# Mutating a minibinder against a Paenibacillus RNA 2',3'-cyclic phosphodiesterase

Target, RNA 2',3'-cyclic phosphodiesterase from Paenibacillus: MTSPSEDRLFIAVPLAESAKQLVSGWRQELESSGLRFQKWLHSADYHITLKFIGNTPASTLPELAPLLAAAASSHPPLRLSAAGTGTFGPKDAPSILWAGVQGDLDALQALQRDVEAACASLGFEPEDRPYRPHITLARRYSGGLHWTRELLPAPGDLPSASWEADKIAVYRTHMGRSPMYERAADFELRG

Starting minibinder: MLTRKQRIRIILKLIAAEYARALEKIRDRKELKKAFKSYLKKYGLKPSDLFGGGNGSDEDVDIAFDLFLEQYDEDEEYALMYQ

A model of the two together, with the target as the first chain:
């Protein structure tokens, strides 16, 4: 029996299905205002990243799972919302279009720190820079206009989406698929 | 020592660095794909090495480039979320 195998993993907060549907509806408004990107994420792939692992041995997930379960169990469900838009990357051609995250942000930050600590116990280097929660909508700006923030809709022009986040998940990336991410394991927020 | 899969991953990191430099002066997708193809050749990779198939056509380059960009985008998103 040939042993594979590597995974490509990250840990994230999933959006509720109703929030995925609402946020996916933003695409038509954004594209009609001239926001063109080379890749729009499938709504099933929307998430709020807590920790990116990347390529790692397949043994990582079983080793990480009890640590993530313990971390998750010490945090209560969070009230979160997707609201507003922004970008990451070069000022003239953003790499990422995202939906903003609002709600219990201090609690989300605390959860993110505990997820970092769980991963660090397995040797994944912790991040010291400030964490910026976001929901990626699209990648690689491809509009004909030079990018400027004025291309984004005004803050009130898109409806917000709220949900109770009661889980974190490990996602496995499958390159070349859409939707691209498999929820490989879930852990309840029970705190 | 290194498996073939591990060797390809190392080479793809080198290609990602070259691609990042190309992005400093090239925005056109066709030109970027041509640069990517040249990087594969430089490091002795065929497009099919990235997806385990293909027929040696230009379509293979398109598939390989799209897969490369998917990983490139995720790696960059991680770096950017801590700005």
């Amino acid at each position: 029996m040939t042993s594979p195998s590597e995974d490509r993993l990250f840990i994230a907060v999933p959006l509720a299905e109703s929030a995925k549907q609402l946020v996916s509806g933003w695409r038509q408004e954004l594209e009609s205002s001239g926001l063109r990107f080379q890749k729009w994420l499938h709504s099933a792939d929307y998430h709020i990243t807590l920790k990116f692992i990347g390529n790692t041995p397949a043994s990582t997930l079983p080793e990480l799972a009890p640590l993530l379960a313990a971390a998750a169990s010490s945090h209560p469900p969070l009230r979160l919302s997707a609201a507003g838009t922004g970008t990451f990357g070069p000022k003239d051609a953003p790499s990422i279009l995202w939906a903003g995250v609002q709600g219990d942000l201090d609690a989300l930050q605390a959860l993110q720190r505990d997820v970092e600590a769980a991963c660090a116990s397995l040797g994944f280097e912790p991040e010291d820079r400030p964490y910026r929660p976001h929901i990626t909508l699209a990648r690689r700006y491809s509009g004909g206009l030079h990018w400027t923030r004025e291309l984004l809709p005004a803050p009130g022009d898109l409806p917000s989406a709220s949900w109770e986040a009661d889980k974190i998940a490990v996602y496995r990336t499958h390159m070349g698929r859409s939707p691209m991410y498999e929820r490989a394991a879930d852990f309840e927020l029970r705190g | 020592m290194l498996t073939r899969k591990q060797r390809i991953r190392i080479i793809l990191k080198l290609i990602a660095a070259e691609y990042a430099r190309a992005l400093e002066k090239i925005r056109d997708r066709k030109e970027l794909k041509k640069a990517f193809k040249s990087y594969l050749k430089k490091y002795g990779l065929k497009p099919s090495d990235l997806f385990g198939g293909g027929n040696g056509s230009d379509e293979d380059v398109d598939i390989a480039f799209d897969l490369f960009l998917e990983q490139y985008d995720e790696d960059e998103e991680y770096a950017l979320m801590y700005q």

All structures and outcomes described here were computed by structure prediction, and none was measured in a laboratory.

## 1. E74→Y

In the binder's fourth helix, E74 formed a salt bridge with target R8, hydrogen-bonded to T173 and Y181, and lay against F52. With tyrosine there, the mutant ranked far worse than the parent sequence. It could not be placed reliably on the target, perhaps because the ring was too bulky for this enclosed, partly polar site.

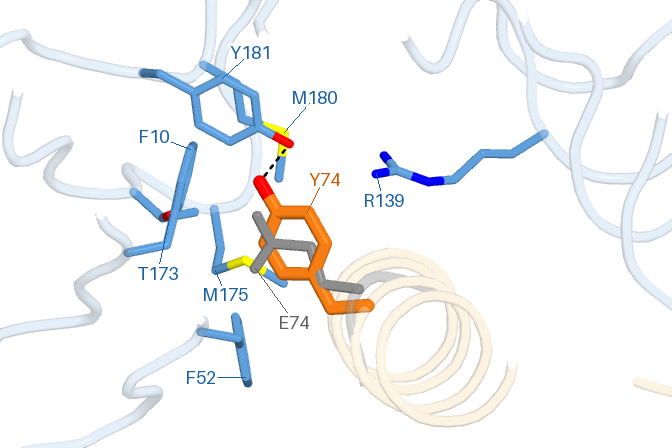
E74→Y near target F52, T173 and Y181, with the old side chain gray, the new one orange and target residues blue. Throughout, dashed lines are the polar contacts of just the one model drawn; the text follows the consensus of the predictions, so the two can differ.

## 2. Y78→R + M81→Y

Further along that helix, Y78 rested on target F52, while M81 sat among T49, Y131 and H134 and bonded to R132 through the backbone. Computed binding fell sharply. R78 still met F52, but Y81 left T49 and reached F88 and P133, and binder E74 lost its bond to target T173. The larger ring may have displaced the helix, although either mutation could have been responsible.

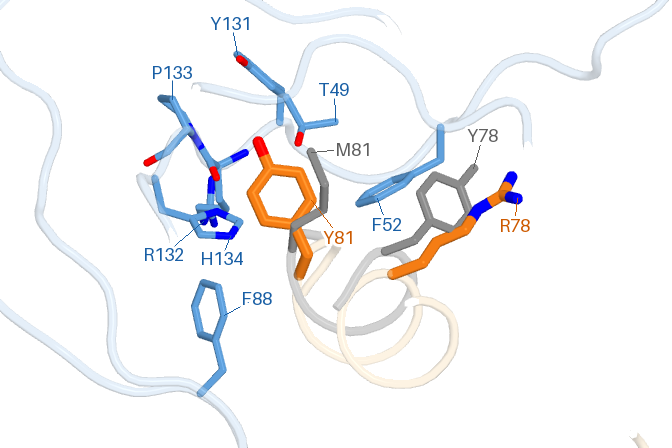
Y78→R + M81→Y with target T49, F52, F88, Y131 and H134.

## 3. D73→E + E77→I

Binder D73 paired with target R140 and touched R139. One helical turn later, E77 lay against I96, hydrogen-bonded to H134 and T136, and formed a salt bridge with R139. This pair was expected to hurt badly. E73 bridged both arginines, whereas I77 kept only nonpolar contact with I96 and T136. Losing the polar bonds at 77 was the likelier cause, though it was not tested alone.

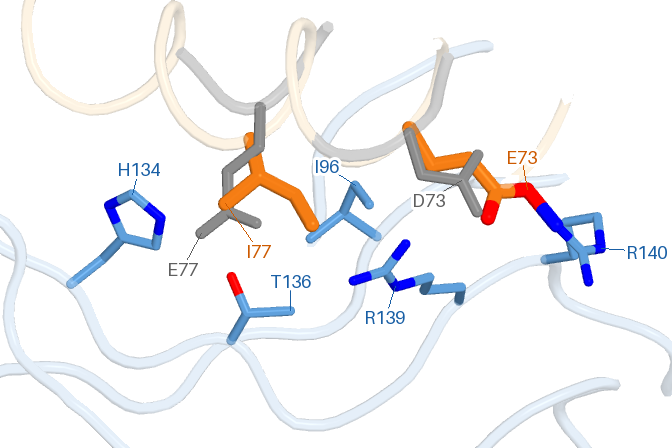
D73→E + E77→I with target I96, H134, T136, R139 and R140.

## 4. K5→R

K5, in the binder's first helix, only grazed target E6. Arginine left the ranking essentially unchanged. It did form a salt bridge with E6, but an ion pair at the rim may gain little over contact with water.

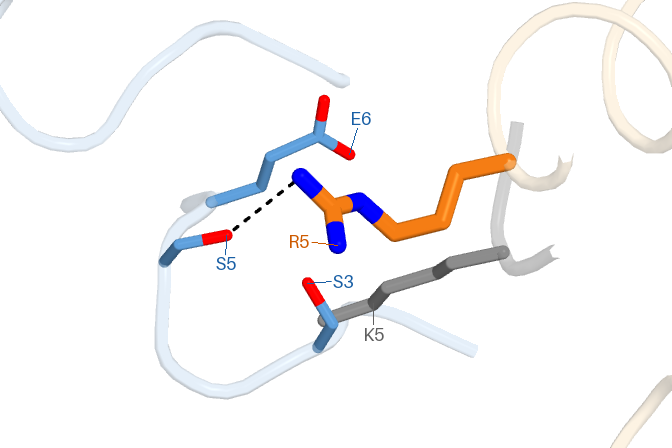
K5→R beside target S3, S5 and E6.

## 5. K5→Y

The same lysine, with its faint contact to target E6, was changed to tyrosine. Computed binding again held level. The ring settled against M1 and S3 at the target's N-terminus, probably too flexible a surface to provide an anchor.

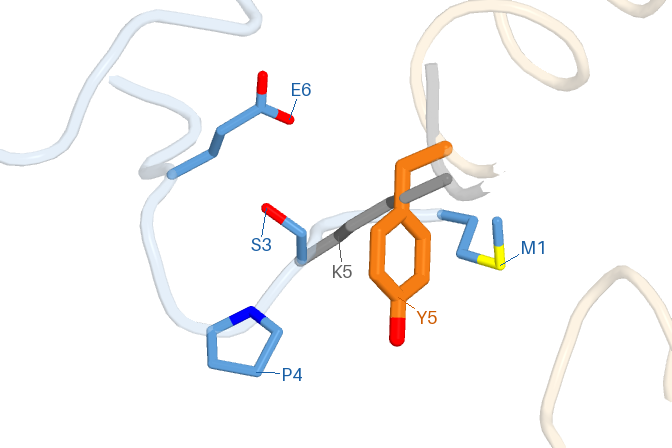
K5→Y beside target M1, S3, P4 and E6.

## 6. R29→E

In the binder's second helix, R29 hydrogen-bonded to target Q38 and stood close to the like charge of R140. Reversing its charge was expected neither to help nor to hurt. E29 touched Q38 and formed a salt bridge with R140, which may merely have offset the lost hydrogen bond.

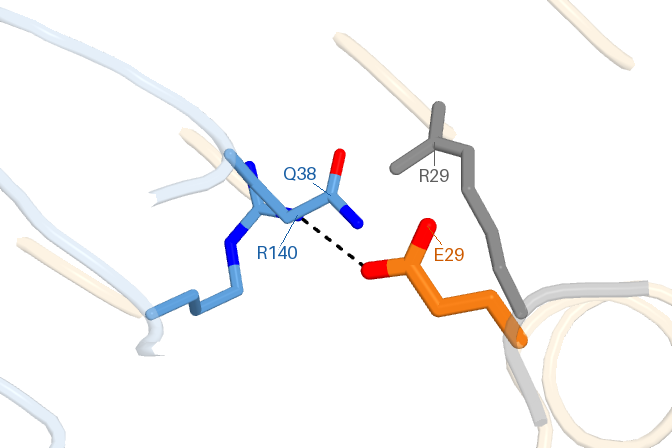
R29→E with target Q38 and R140.

## 7. R27→Y + L80→Y

The binder's loop residue R27 formed a salt bridge with target D92 and touched A93, while L80 in the fourth helix leaned on F88 and G89. The mutant was expected to be a weaker binder. Y27 made no lasting contact, and Y80 met the same partners as leucine. The missing salt bridge offered an explanation, but a cost from the larger ring at 80 could not be excluded.

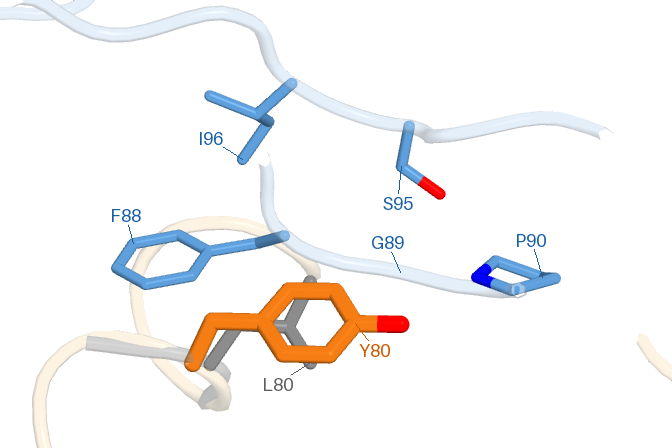
L80→Y with target F88, G89, P90 and I96.

## 8. D73→N

Asparagine removed the charge from binder D73, which had touched target R139 and paired with R140. The mutant ranked about level with the parent sequence. N73 hydrogen-bonded to R140, and binder E76 took over the salt bridge. Compensation by this acidic neighbor may explain why the charge was dispensable.

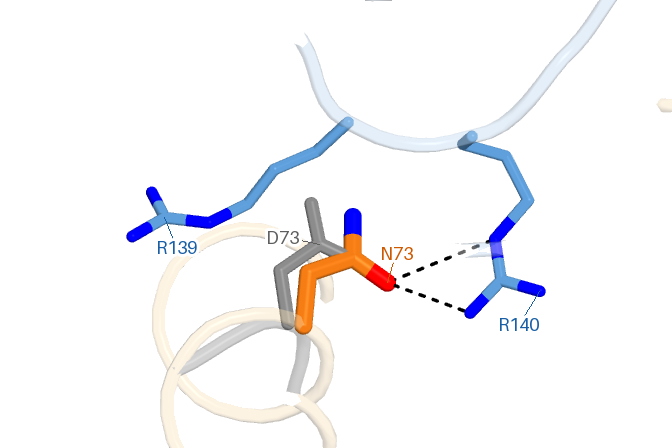
D73→N with target R139 and R140.

## 9. M81→I

Binder M81, nestled among target T49, Y131 and H134, was next mutated alone. Computed binding went down. Isoleucine retained H134 and the backbone bond to R132 but lost T49 and Y131, and binder Y82 lost its bond to target E116. The pocket seemed to suit a long, flexible side chain better than a branched one or, judging less securely from mutant 2, an aromatic one.

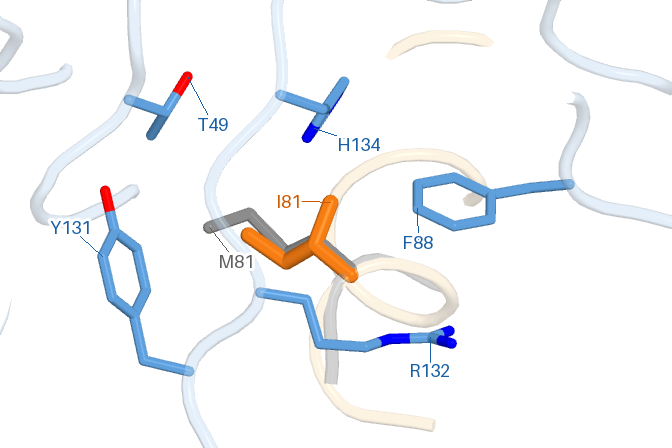
M81→I with target T49, Y131, R132 and H134.

## 10. E70→K + D73→S

Binder E70 formed a salt bridge with target K39, bonded to the backbone of G176 and lay against M175 and M180; D73 paired with R140. Together these mutations ranked far worse, and no dependable binding arrangement emerged. Since 73 had tolerated losing its charge, suspicion fell on placing a lysine opposite target K39, although the serine may have contributed.

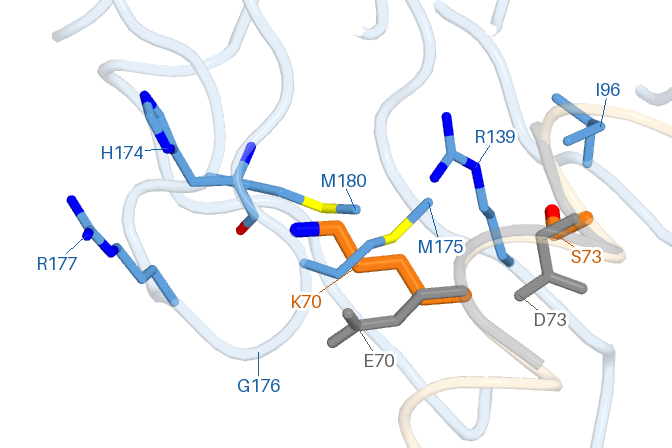
E70→K + D73→S, superimposed on the parent pose, with target R139, M175, G176 and M180.

## 11. E74→Q

Glutamine replaced the binder glutamate that engaged target R8, F52, T173 and Y181. The mutation was expected to help, and this mutant became the parent sequence. Q74 gave up Y181 and the salt bridge, but hydrogen-bonded to R8 and T173 and stayed against F52. Binder D73 also gained a backbone bond to target R139. An amide has nearly the same reach as glutamate and probably costs less to strip of water in an enclosed site.

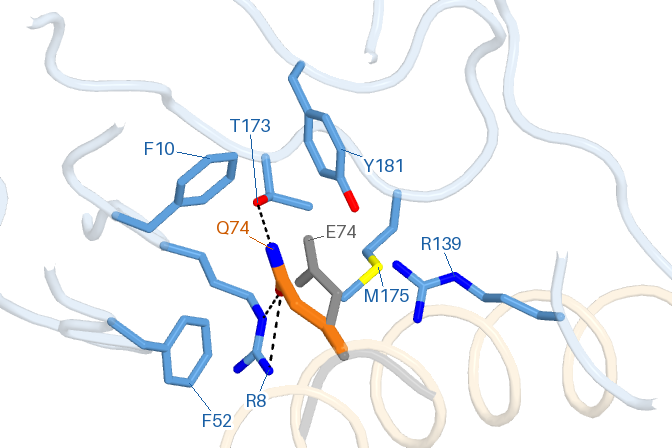
E74→Q with target R8, F52, T173 and Y181.

## 12. R9→K

In the binder's first helix, R9 paired with target E6 and touched N55. Lysine made no appreciable difference to computed binding. It preserved the salt bridge and lost N55, suggesting that the latter contact mattered little.

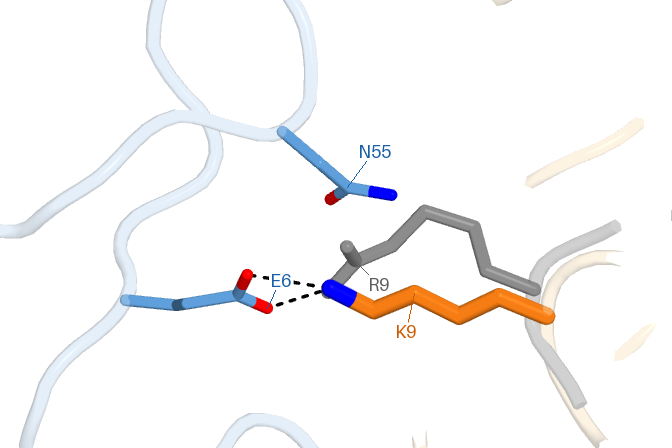
R9→K with target E6 and N55.

## 13. D75→E + Y82→R

Binder D75 formed a salt bridge with target R8. Near the binder's C-terminus, Y82 hydrogen-bonded to target E116 and lay along E127, R129 and Y131. The double mutant ranked much like the parent sequence. E75 kept R8 and added F52, while R82 retained tyrosine's neighbors, paired with E116 and bonded to the R129 backbone. Each replacement apparently did its predecessor's job, though opposing effects could have canceled.

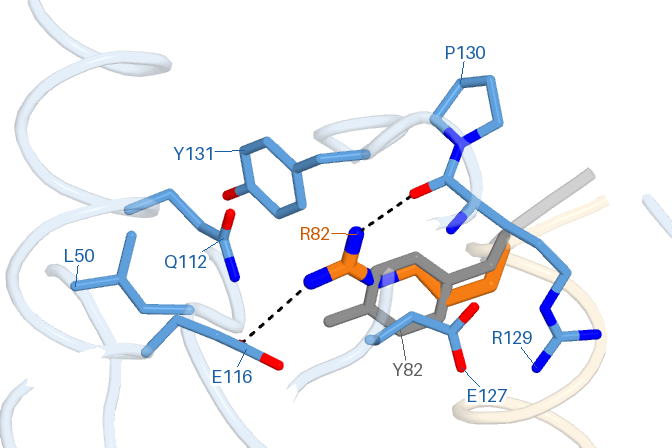
Y82→R with target E116, E127, R129 and Y131.

## 14. L69→F + E77→P

Binder L69 rested against target R140, and E77 held its polar network with H134, T136 and R139. The mutant was expected to be a much weaker binder, and its position on the target was uncertain. Proline cannot make those side-chain bonds and tends to disrupt helices, making it the more plausible cause, but F69 was not assessed separately.

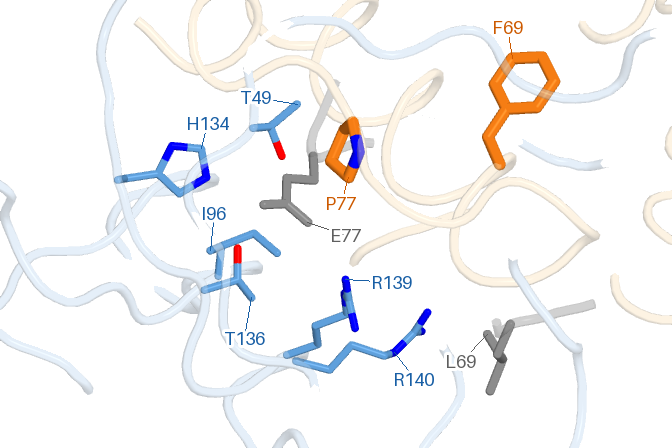
L69→F + E77→P with target H134, T136, R139 and R140.

## 15. E76→K + Y82→I

Binder E76 hydrogen-bonded to target S95, while Y82 reached E116 past E127, R129 and Y131. Computed binding dropped steeply. K76 merely touched S95, and the shorter I82 lost both E116 and Y131. Position 82 may need the length and polar tip shared by tyrosine and arginine; alternatively, K76 may have been unwelcome on so basic a target surface.

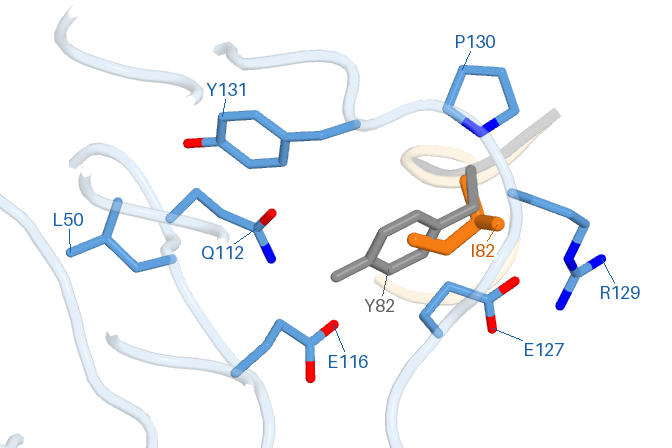
Y82→I with target E116, E127, R129 and Y131.

## 16. R27→K + Q74→D

Binder R27 engaged target D92 and A93, and Q74 bonded to R8 and T173 beside F52. The mutant ranked far below the parent sequence. K27 had no persistent partner. D74 formed salt bridges with R8 and R139 and bonded to Y181, yet lost F52 and T173. Aspartate may have been too short for the site, although the loss at 27 could also have mattered.

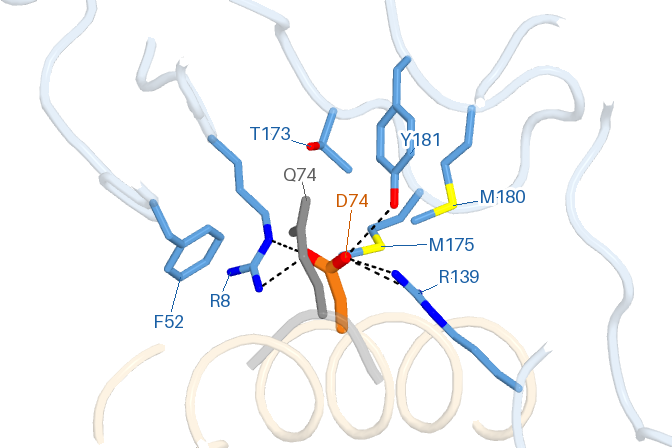
Q74→D with target R8, F52, R139, T173 and Y181.

## 17. E70→D + A79→E

Binder E70 contacted target K39, M175, G176 and M180, whereas A79 only brushed R129. Computed binding went up, and both mutations were carried forward. D70 kept all of glutamate's partners, and E79 added a salt bridge with R129, while binder Y82 lost its bond to target E116. The new ion pair was the most visible gain, but the shorter acid at 70 may also have fitted better.

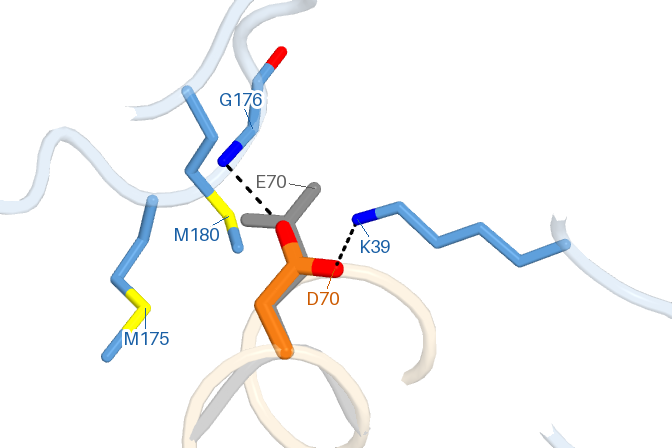
E70→D with target K39, M175, G176 and M180.

## The final design and the target's preferences

The best design carried E70→D + E74→Q + A79→E. It ranked far better than the starting sequence, and its interface was predicted with confidence.

Final minibinder: MLTRKQRIRIILKLIAAEYARALEKIRDRKELKKAFKSYLKKYGLKPSDLFGGGNGSDEDVDIAFDLFLDQYDQDEEYELMYQ

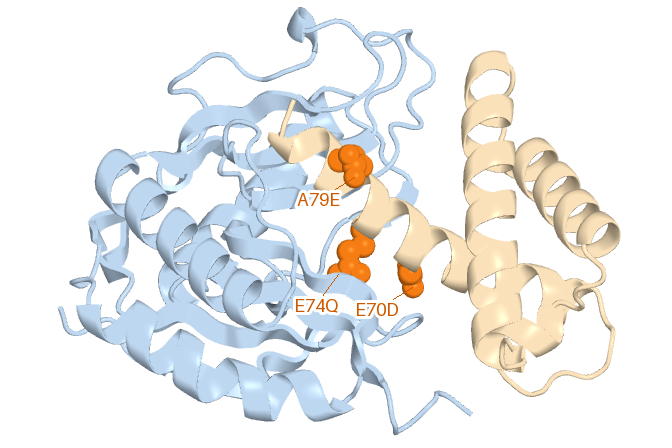
The final complex, with the target pale blue, the binder pale orange and side chains that differ from the start as orange spheres.

The binder's fourth helix carried most of the interface, facing a target surface rich in basic residues. The clearest preferences, each supported by single mutations, were at binder positions 74 and 81. At 74 the predictions favored glutamine, a neutral side chain able to reach target R8 and T173 while lying against F52. At 81 they favored flexible methionine over isoleucine, filling the space among target T49, Y131 and H134.

Paired mutations gave less certain guidance. They favored acids at binder 70, 77 and 79, facing target K39, the H134/T136/R139 cluster and R129 respectively. They also favored tyrosine or arginine at 82, along target Y131, and arginine at 27, opposite target D92. Binder position 73 accepted aspartate or asparagine, and 5, 9 and 29 tolerated the changes tried without benefit.

The predictions argued against a bulky ring at 74 and, more tentatively, against aspartate there, lysine at 70 or 76, isoleucine or proline at 77, tyrosine at 81 and isoleucine at 82. Extra salt bridges did not reliably raise computed binding; the favored designs combined complementary charge with side chains of the right length and shape.